A tryptophan, set beside a histidine in a surface loop, is the most distinctive residue of this site on biphenyl 2,3-dioxygenase. The binder facing it is an antibody Fv. Nothing here is measured: every structure and outcome is a computed prediction.

The target sequence is: MGEFVTVGKASNVPEGEFLVAELDGQNVVVAHVEGEFCAIGEECHHAGGPLGDGTLDGWEIECPWHASRFDVRTGEATMPPATEPVPTYAVMIDGDDIQVASA

The starting design is: VH: QVQLVQSGAEVKKPGASVKVSCKASGYFSDYYLINWMRQAPGQGLEWMGWIINYGGRTKYADKFQGRVTFTLDTSISTAYMELSRLRSDDTAVYYCARLEDGDPYFKYWGQGTLVTVSS VL: DVVMTQSPLSLPVTLGQPASISCRSSQSLLSSNGNTFLHWYLQKPGQSPQLLIYKVSNRASGVPDRFSGSGSGTDFTLKISRVEAEDVGVYYCMQYRKTPPTFGQGTKLEIK

Predicted starting complex, target first:
């Protein structure tokens, strides 16, 4: 597990929203759903599309290119055309700080 | 070979709606997207959004959210774009195009549909 | 949105001479997988756009080798080594690294 890095403020990411942050040269989506913060890789596994430009719908984020969906808790592809997961990241909330670490 | 054939030109009054069709033929993957672009006279191209052939899911450009509706009738391989509450600045040629399965670019375009909005 | 800026906007060229079109993006178009999602289209008079170049430098099927693309990051160039009459039209760069996909303003190429 990599070192935790502060990537934003929890108060700036309301329920049902997300932010995009960079961790170790990789973009990461940090989503706020049902009181939980989850982090997954920002790059769609189907063709490399930017999930950060996508739509968060419940626990799923939809890629804006080919509409694949991924569960933000697990990184698993939940709707085609993608079939492979995106990486997950550990998330810790310290006060108002959102902290993320590579797995 | 892939072809996209659109419906003919339309003349509309301000406040009306228009529905443009885009019939697809040729080989398509199991999951494909039809994108819509428009081009006002003498102007550049503007993306309006897409529809995928799975689950009726759509993405609309912010500018058109609330005024445009995409539908897709997979039984006849035909996508539709409906734009409501037309204004004179909606006068444009409207294009459908298929997004390629891999890299995100448009190789196959419809021939375009001129929509003229005038009082 | 990513703003795409082309220059020149008007490009009169003598038949048989080279032409060069610049495209600049307001953000890097390079993704973490090493791909750069910058594409070029030609719209001939009265026609829909046709793909010329995808991912900076790859010619689409049927595009003559007198067309070439280059660039990286935010700065890109389309070159035509010898302009022919059939090359007349408006050239657009387009990015689809980010949503929405956005087009440059267009460069109108004319034979003078």
């Amino acid at each position: 597990m990599g070192e935790f890095v502060t990537v934003g403020k929890a108060s700036n990411v309301p329920e049902g929203e997300f932010l995009v942050a960079e961790l170790d040269g990789q973009n990461v989506v940090v989503a706020h759903v049902e009181g939980e913060f989850c982090a997954i890789g920002e790059e769609c596994h189907h063709a490399g599309g930017p999930l950060g430009d996508g739509t968060l719908d419940g626990w799923e984020i939809e890629c804006p290119w080919h509409a694949s969906r991924f569960d933000v808790r697990t990184g698993e592809a939940t709707m085609p055309p993608a079939t492979e997961p995106v990486p997950t990241y550990a998330v810790m909330i310290d006060g108002d700080d959102i902290q993320v670490a590579s797995a | 070979q892939v072809q996209l054939v659109q419906s003919g030109a339309e003349v509309k009054k301000p406040g009306a709606s228009v529905k443009v069709s885009c019939k697809a033929s040729g080989y398509f993957s199991d999951y494909y997207l039809i994108n819509w672009m428009r081009q006002a006279p003498g102007q550049g191209l503007e993306w309006m959004g897409w529809i995928i052939n799975y689950g009726g899911r759509t993405k609309y450009a912010d500018k058109f959210q609330g005024r445009v509706t995409f539908t897709l009738d997979t039984s006849i391989s035909t996508a539709y774009m409906e734009l409501s509450r037309l204004r004179s600045d909606d006068t444009a040629v409207y294009y459908c195009a298929r997004l390629e399965d891999g890299d995100p670019y448009f190789k196959y375009w419809g021939q375009g549909t001129l929509v003229t909005v005038s009082s | 949105d990513v703003v795409m800026t082309q220059s020149p906007l008007s490009l009169p060229v003598t038949l048989g001479q080279p032409a060069s079109i610049s495209c600049r993006s307001s953000q890097s178009l390079l993704s973490s997988n090493g791909n750069t999602f910058l594409h070029w289209y030609l719209q001939k008079p009265g026609q829909s756009p046709q793909l010329l170049i995808y991912k900076v430098s790859n010619r689409a099927s049927g595009v003559p080798d007198r067309f070439s693309g280059s660039g990286s990051g935010t700065d890109f160039t389309l070159k035509i080594s010898r302009v022919e009459a059939e090359d007349v039209g408006v050239y657009y760069c387009m990015q689809y690294r980010k949503t929405p996909p956005t087009f440059g303003q267009g460069t109108k190429l004319e034979i003078k």

H: and L: mark the binder's heavy and light chains, and target residues, such as that pair, W65 and H66, carry no prefix. Numbering runs sequentially along each chain, not by an antibody scheme. Each mutant is compared with the baseline, the best design so far.

What happens with H:Y31E and L:Y96T, when the first tyrosine rests on P80 and P81 and the second grazes P64 and W65? Predicted affinity falls. The glutamate hydrogen-bonds to H46 and keeps P81 but loses P80, while the threonine makes no lasting contact. Aromatic rings may suit these surfaces better.

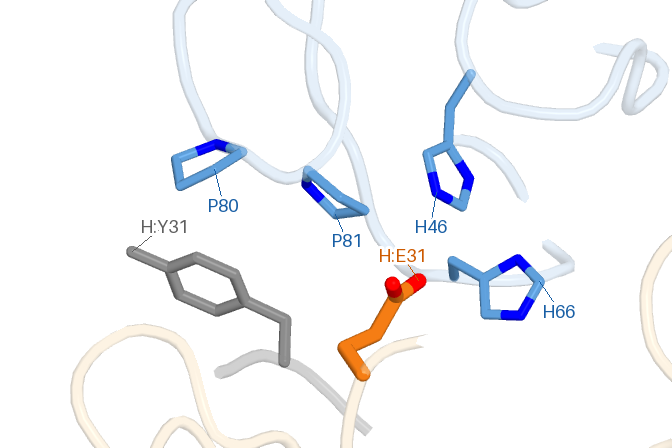
H:Y31E near H46, H66, P80 and P81, with the old side chain gray, the new one orange and target residues blue. The close-ups each come from a single predicted structure, whose polar contacts are dashed; some don't hold up in repeat predictions, and the text doesn't count them.

How about H:L33Q, H:P104T, L:V56G and L:T99L? The leucine lies against H66, the proline against W65, the valine touches nothing steadily, and the threonine skims P64. This mutant ranks far worse. It cannot be placed reliably, so contacts offer no explanation.

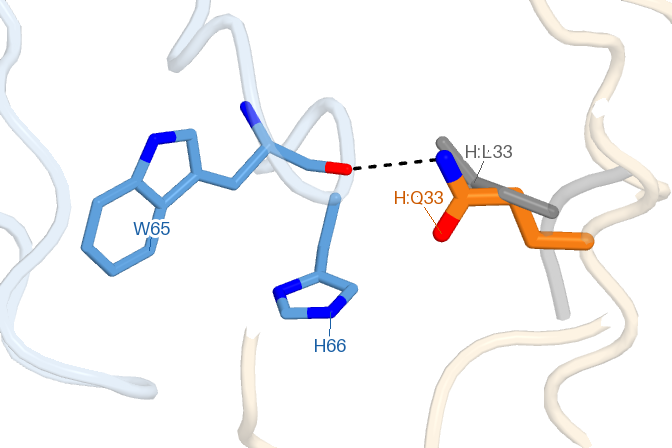
H:L33Q beside W65 and H66.

H:R57 salt-bridges E62, bonds to the A67 backbone and leans on M79, near the like-charged R69. What if H:R57H comes with H:L99I, at a W65 contact, and L:N33L and L:R97E, at faint contacts with G48 and D53? Binding is predicted to be much weaker, with no dependable placement. Losing the arginine's network could contribute.

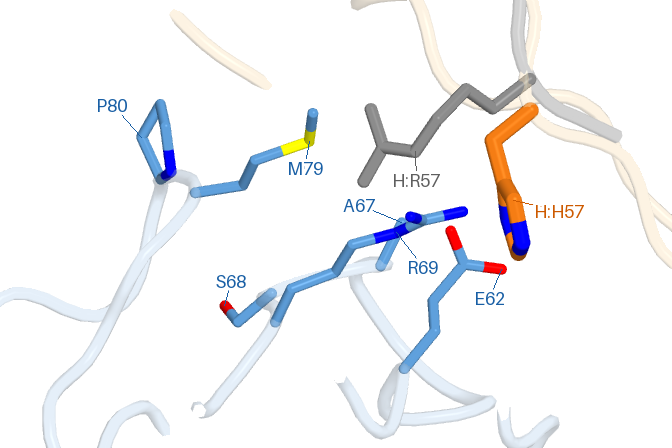
H:R57H laid onto the baseline pose near E62, A67, R69 and M79.

What follows from H:I52L, H:K59Y, H:P104F and L:T99Q? The proline meets W65, the isoleucine and threonine brush H66 and P64, and the lysine has no steady partner. Predicted affinity decreases sharply. The binding mode is uncertain, and no single swap can be blamed.

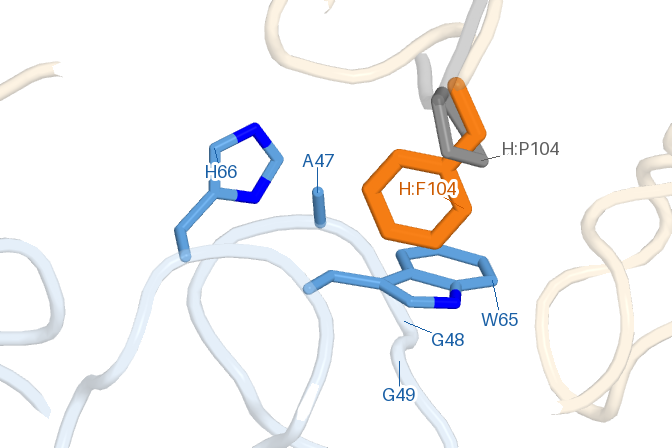
H:P104F overlaid on the baseline pose near A47, W65 and H66.

And larger side chains throughout, with H:G102N, H:P104W, L:S32W and L:T99Y? The glycine grazes A47 and H66, the proline meets W65, the serine is free, and the threonine skims P64. The set is predicted to destabilize the complex greatly. No clear arrangement emerges, so crowding is only a guess.

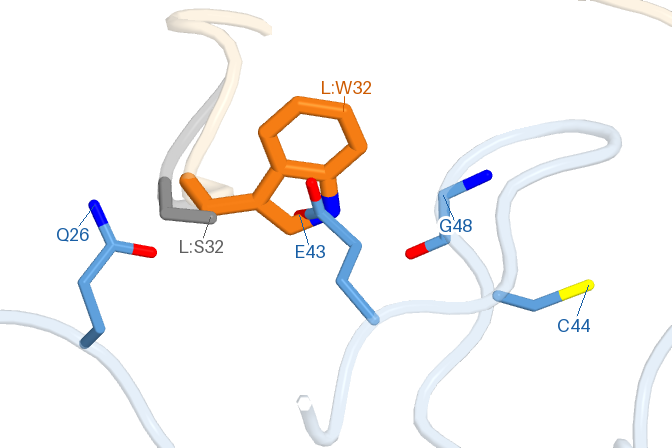
L:S32W on the baseline pose near Q26, E43, C44 and G48.

H:L33 presses on H66, and H:I52 just reaches it. How do H:L33F and H:I52F fare alongside L:S31H, at an unengaged position, and L:R97I, at a glancing D53 contact? The mutant ranks far worse and has no trustworthy placement. Perhaps the rings overfill the space around H66.

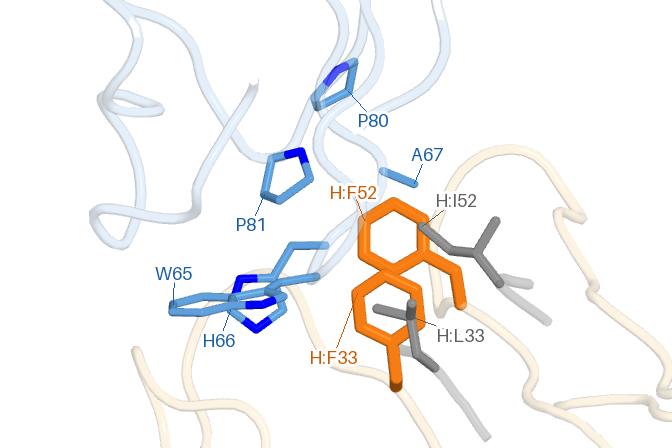
H:L33F and H:I52F near W65, H66, A67, P80 and P81.

What about just H:R57F and H:K59Y, replacing the arginine that holds E62, A67 and M79 and the idle lysine nearby? Predicted affinity falls steeply. The geometry is unresolved, but phenylalanine can supply neither the salt bridge nor the side-chain hydrogen bond. The tyrosine may also cost something.

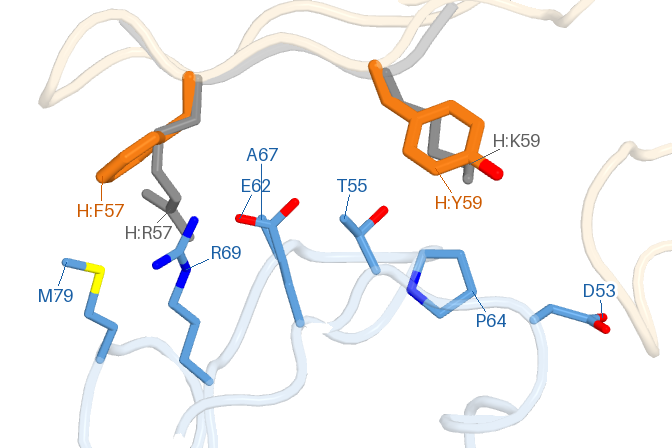
H:R57F and H:K59Y laid onto the baseline pose near D53, E62, A67 and M79.

Where do H:G102I, H:P104T, L:S31N and L:F37M lead? The glycine grazes A47 and H66, the serine is unengaged, and the proline and phenylalanine both lie against W65. This mutant is predicted to bind more tightly and becomes the baseline. H:T104 and L:M37 keep the W65 contact, and L:N31 joins them while hydrogen-bonding to the G48 backbone; H:I102 touches the target only lightly. Nearby, L:N33 gains a bond to the A47 backbone, and the H:D103 backbone one to H66. Small amides suit exposed loop backbone, which plausibly helps, though no swap is isolated.

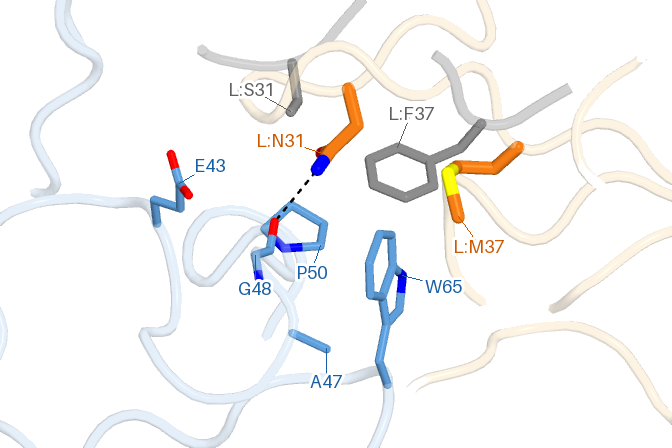
L:S31N and L:F37M near A47, G48 and W65.

On this baseline, what do H:D101H, H:T104Y, L:N31E and L:N33S do? The aspartate's backbone bonds to H46 and H66, the threonine meets W65, and the asparagines bond to the G48 and A47 backbones. Predicted affinity decreases greatly. No reliable structure results, possibly because those hydrogen bonds are disturbed.

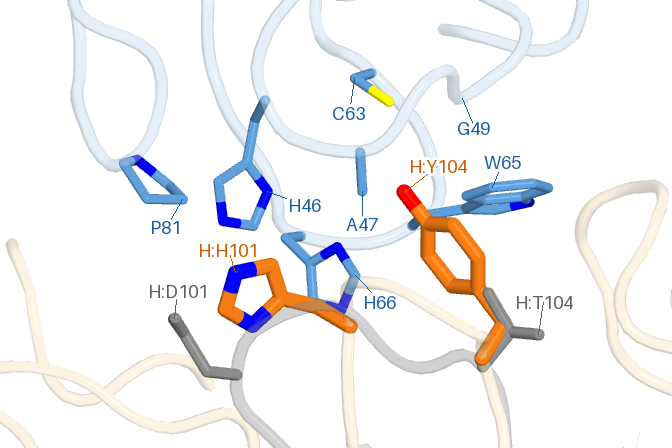
H:T104Y and H:D101H overlaid on the baseline pose near H46, W65 and H66.

H:I102 brushes H46, A47 and H66, and L:T99 brushes P64, so what comes of H:I102H with L:T99I? The mutant ranks about the same, and the baseline stays. The histidine lies against H46 and hydrogen-bonds to it, and the isoleucine settles on P64. Added contacts evidently need not improve a design.

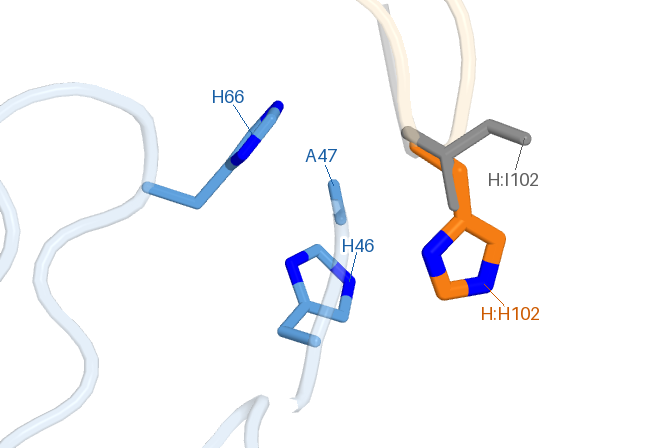
H:I102H beside H46, A47 and H66.

What if that same loosely engaged isoleucine undergoes H:I102H together with H:F28T, where the phenylalanine has no steady target contact? Predicted affinity rises, and both swaps carry forward. H:H102 rests against H46 and H:L99 gains H66, although H:Y31 loses P80 and H:Y54 loses M79. H:T28 stays off the target, so any contribution from it is probably indirect. The contacts do not explain why this pairing outdoes the previous one.

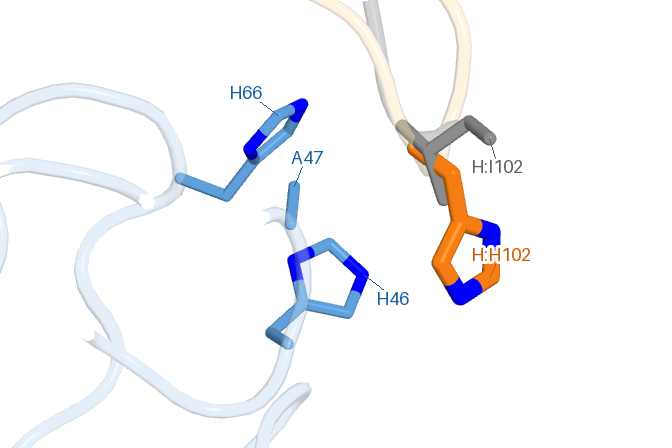
H:I102H with H46, A47 and H66 around it.

How does the design take H:H102G, H:D103E, L:N31H and L:V56G? The histidine touches H46, the aspartate's backbone bonds to H66, the asparagine holds G48 and W65, and the valine is free. It is predicted to bind far more weakly. The bonds to H66 and G48 survive, but the glycine hardly reaches H46 and L:H31 lacks the W65 contact. Lost packing is a plausible cause.

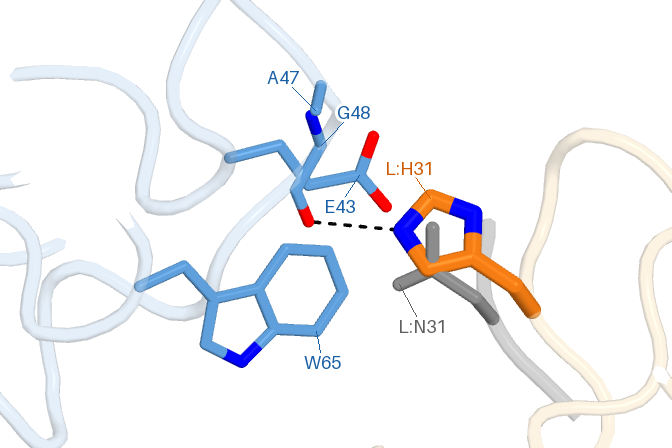
L:N31H near G48 and W65, with the old binder laid onto the new pose.

What of H:L33D, H:Y54W, H:R57S and H:K59E, whose original residues contact H66, P80, E62 with A67, and T55 respectively? These swaps are predicted to destabilize the complex severely, and its geometry is uncertain. Shifting the charge toward negative near E62 and D53 may be unfavorable.

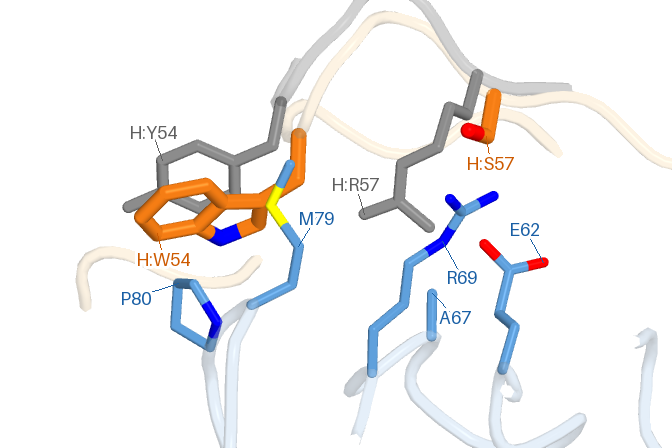
H:R57S and H:Y54W on the baseline pose near E62, A67, M79 and P80.

What results from H:G55D, H:D103E, L:K98S and L:T99I? The glycine is free, the aspartate's backbone bonds to H66, the lysine salt-bridges D53, and the threonine skims P64. Predicted affinity increases, making this the baseline. The binder shifts: L:I99 lies against W65, H:W50 bonds to the W65 backbone, and H:Y31 gains P80 and T83. H:D55 and H:E103 make only faint contacts, L:S98 makes no steady one, and H:R57 loses its bridge to E62. Better enclosure of W65 may outweigh the lost salt bridges, though the credit belongs to the set.

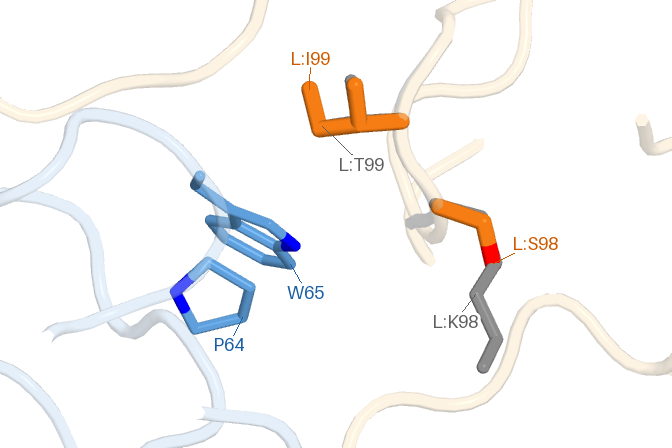
L:T99I and L:K98S near P64 and W65, with the old binder laid onto the new pose.

Suppose H:T28F, H:H102D, H:T104P and L:N31Y come together: what then? H:T28 is free, H:H102 holds H46, H:T104 meets W65, and L:N31 links G48 and W65. The mutant ranks far worse. In a shifted pose, the tyrosine spreads over E43, G48, G49 and P50 but leaves W65, and the aspartate loses H46. Those losses may matter more than the added contacts.

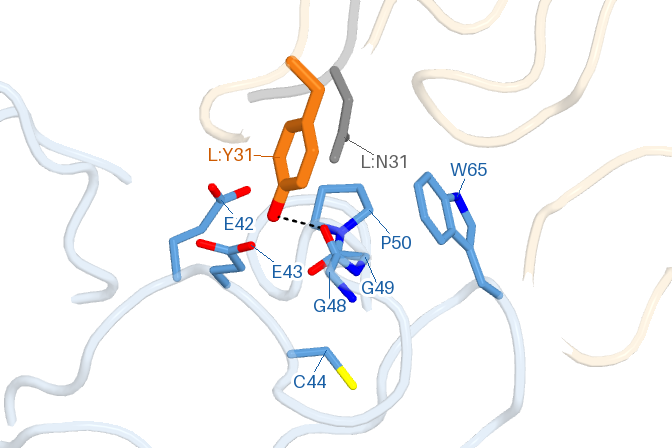
L:N31Y among E43, G48, G49, P50 and W65.

How do H:I52N, H:Y54H, H:H102Y and L:R97W fare? The heavy-chain residues rest on P81, P80 and H46, while the arginine now salt-bridges D53 and bonds through its backbone to W65. Predicted affinity falls a long way. Without a credible placement, the cause remains open.

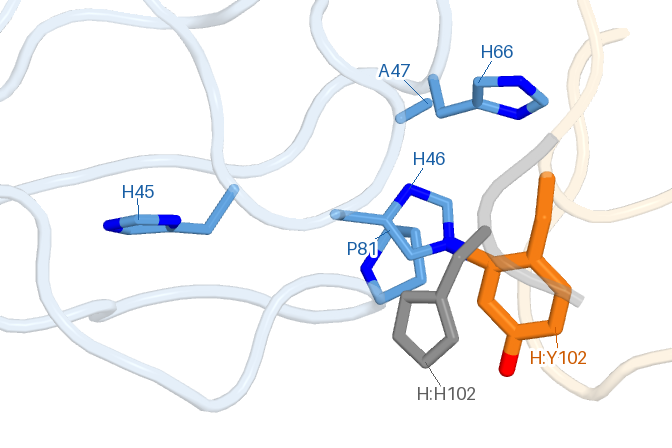
H:H102Y near H45, H46, A47 and H66.

What happens with H:Y31D, H:I52N, H:R57G and H:L99R? The first three original residues share the surface of M79, P80, P81 and T83, the arginine also bonds to A67, and the leucine touches H66. The mutant is predicted to bind much more weakly. It docks differently, with H:R99 salt-bridging E62, H:N52 grazing M79 and P80, and the other two disengaged. The new charge pair apparently cannot replace the lost packing and hydrogen bonds.

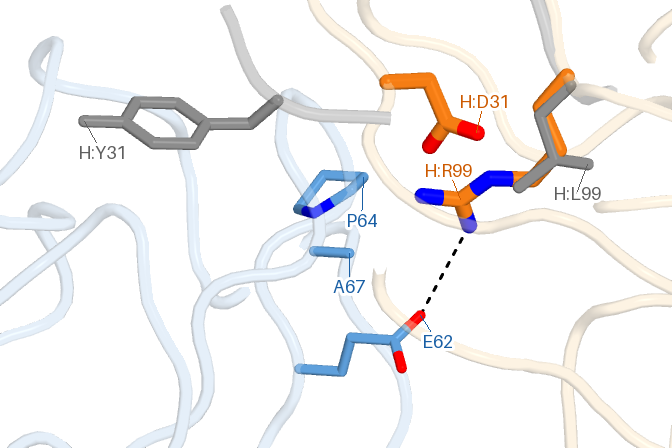
H:Y31D and H:L99R with E62, P64 and A67, the old binder laid onto the new pose.

And H:L33Q, H:Y54F, H:H102G and L:N31H, at contacts with H66, P80, H46, and G48 with W65? Predicted affinity decreases steeply, and the placement is unreliable. The last two swaps also appear together in an earlier poorly ranked mutant, which makes them suspects without isolating either.

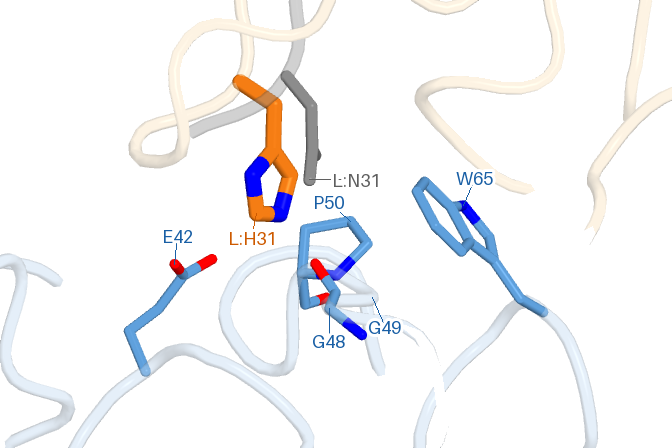
L:N31H near E42, G48, P50 and W65.

The best design overall carries H:F28T, H:G55D, H:G102H, H:D103E, H:P104T, L:S31N, L:F37M, L:K98S and L:T99I. It ranks far better than the start, and its interface is predicted with confidence.

Its sequence is: VH: QVQLVQSGAEVKKPGASVKVSCKASGYTSDYYLINWMRQAPGQGLEWMGWIINYDGRTKYADKFQGRVTFTLDTSISTAYMELSRLRSDDTAVYYCARLEDHETYFKYWGQGTLVTVSS VL: DVVMTQSPLSLPVTLGQPASISCRSSQSLLNSNGNTMLHWYLQKPGQSPQLLIYKVSNRASGVPDRFSGSGSGTDFTLKISRVEAEDVGVYYCMQYRSIPPTFGQGTKLEIK

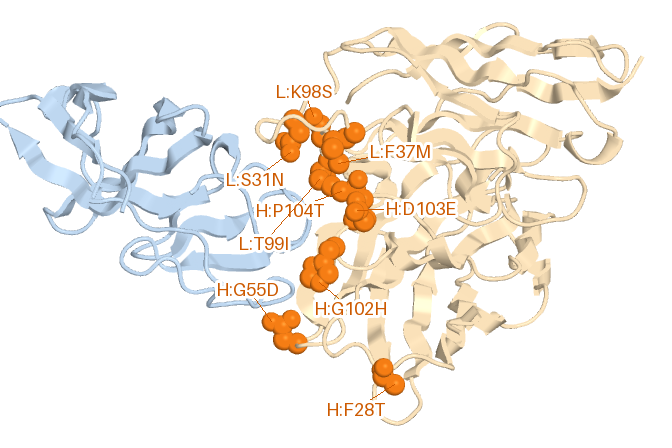
The whole final complex, with the target pale blue, the binder pale orange and side chains that differ from the start as orange spheres.

So what does this target want? The predictions favor surrounding W65 with uncharged side chains: H:T104, L:N31, L:M37, L:Y96 and L:I99. Neighboring H66 takes leucines at H:33 and H:99 and the rings of H:W50 and L:Y96. The P80 and P81 patch suits aromatic or aliphatic partners, here H:Y31, H:I52 and H:Y54.

Around that core, they favor hydrogen bonds to target backbone: asparagine at L:31 for G48, histidine at H:102 for H46, and arginine at H:57 for A67 and P80. Polar L:S32 and L:N33 meet E42 and E43, and L:R97 pairs with D53, though individual salt bridges appear exchangeable.

Because swaps always come in groups, the warnings are inferences. The predictions disfavor replacing H:R57 or H:L33, putting an acid at H:31 or an aromatic ring at H:104, and trading L:N31 for a larger residue that lets go of W65.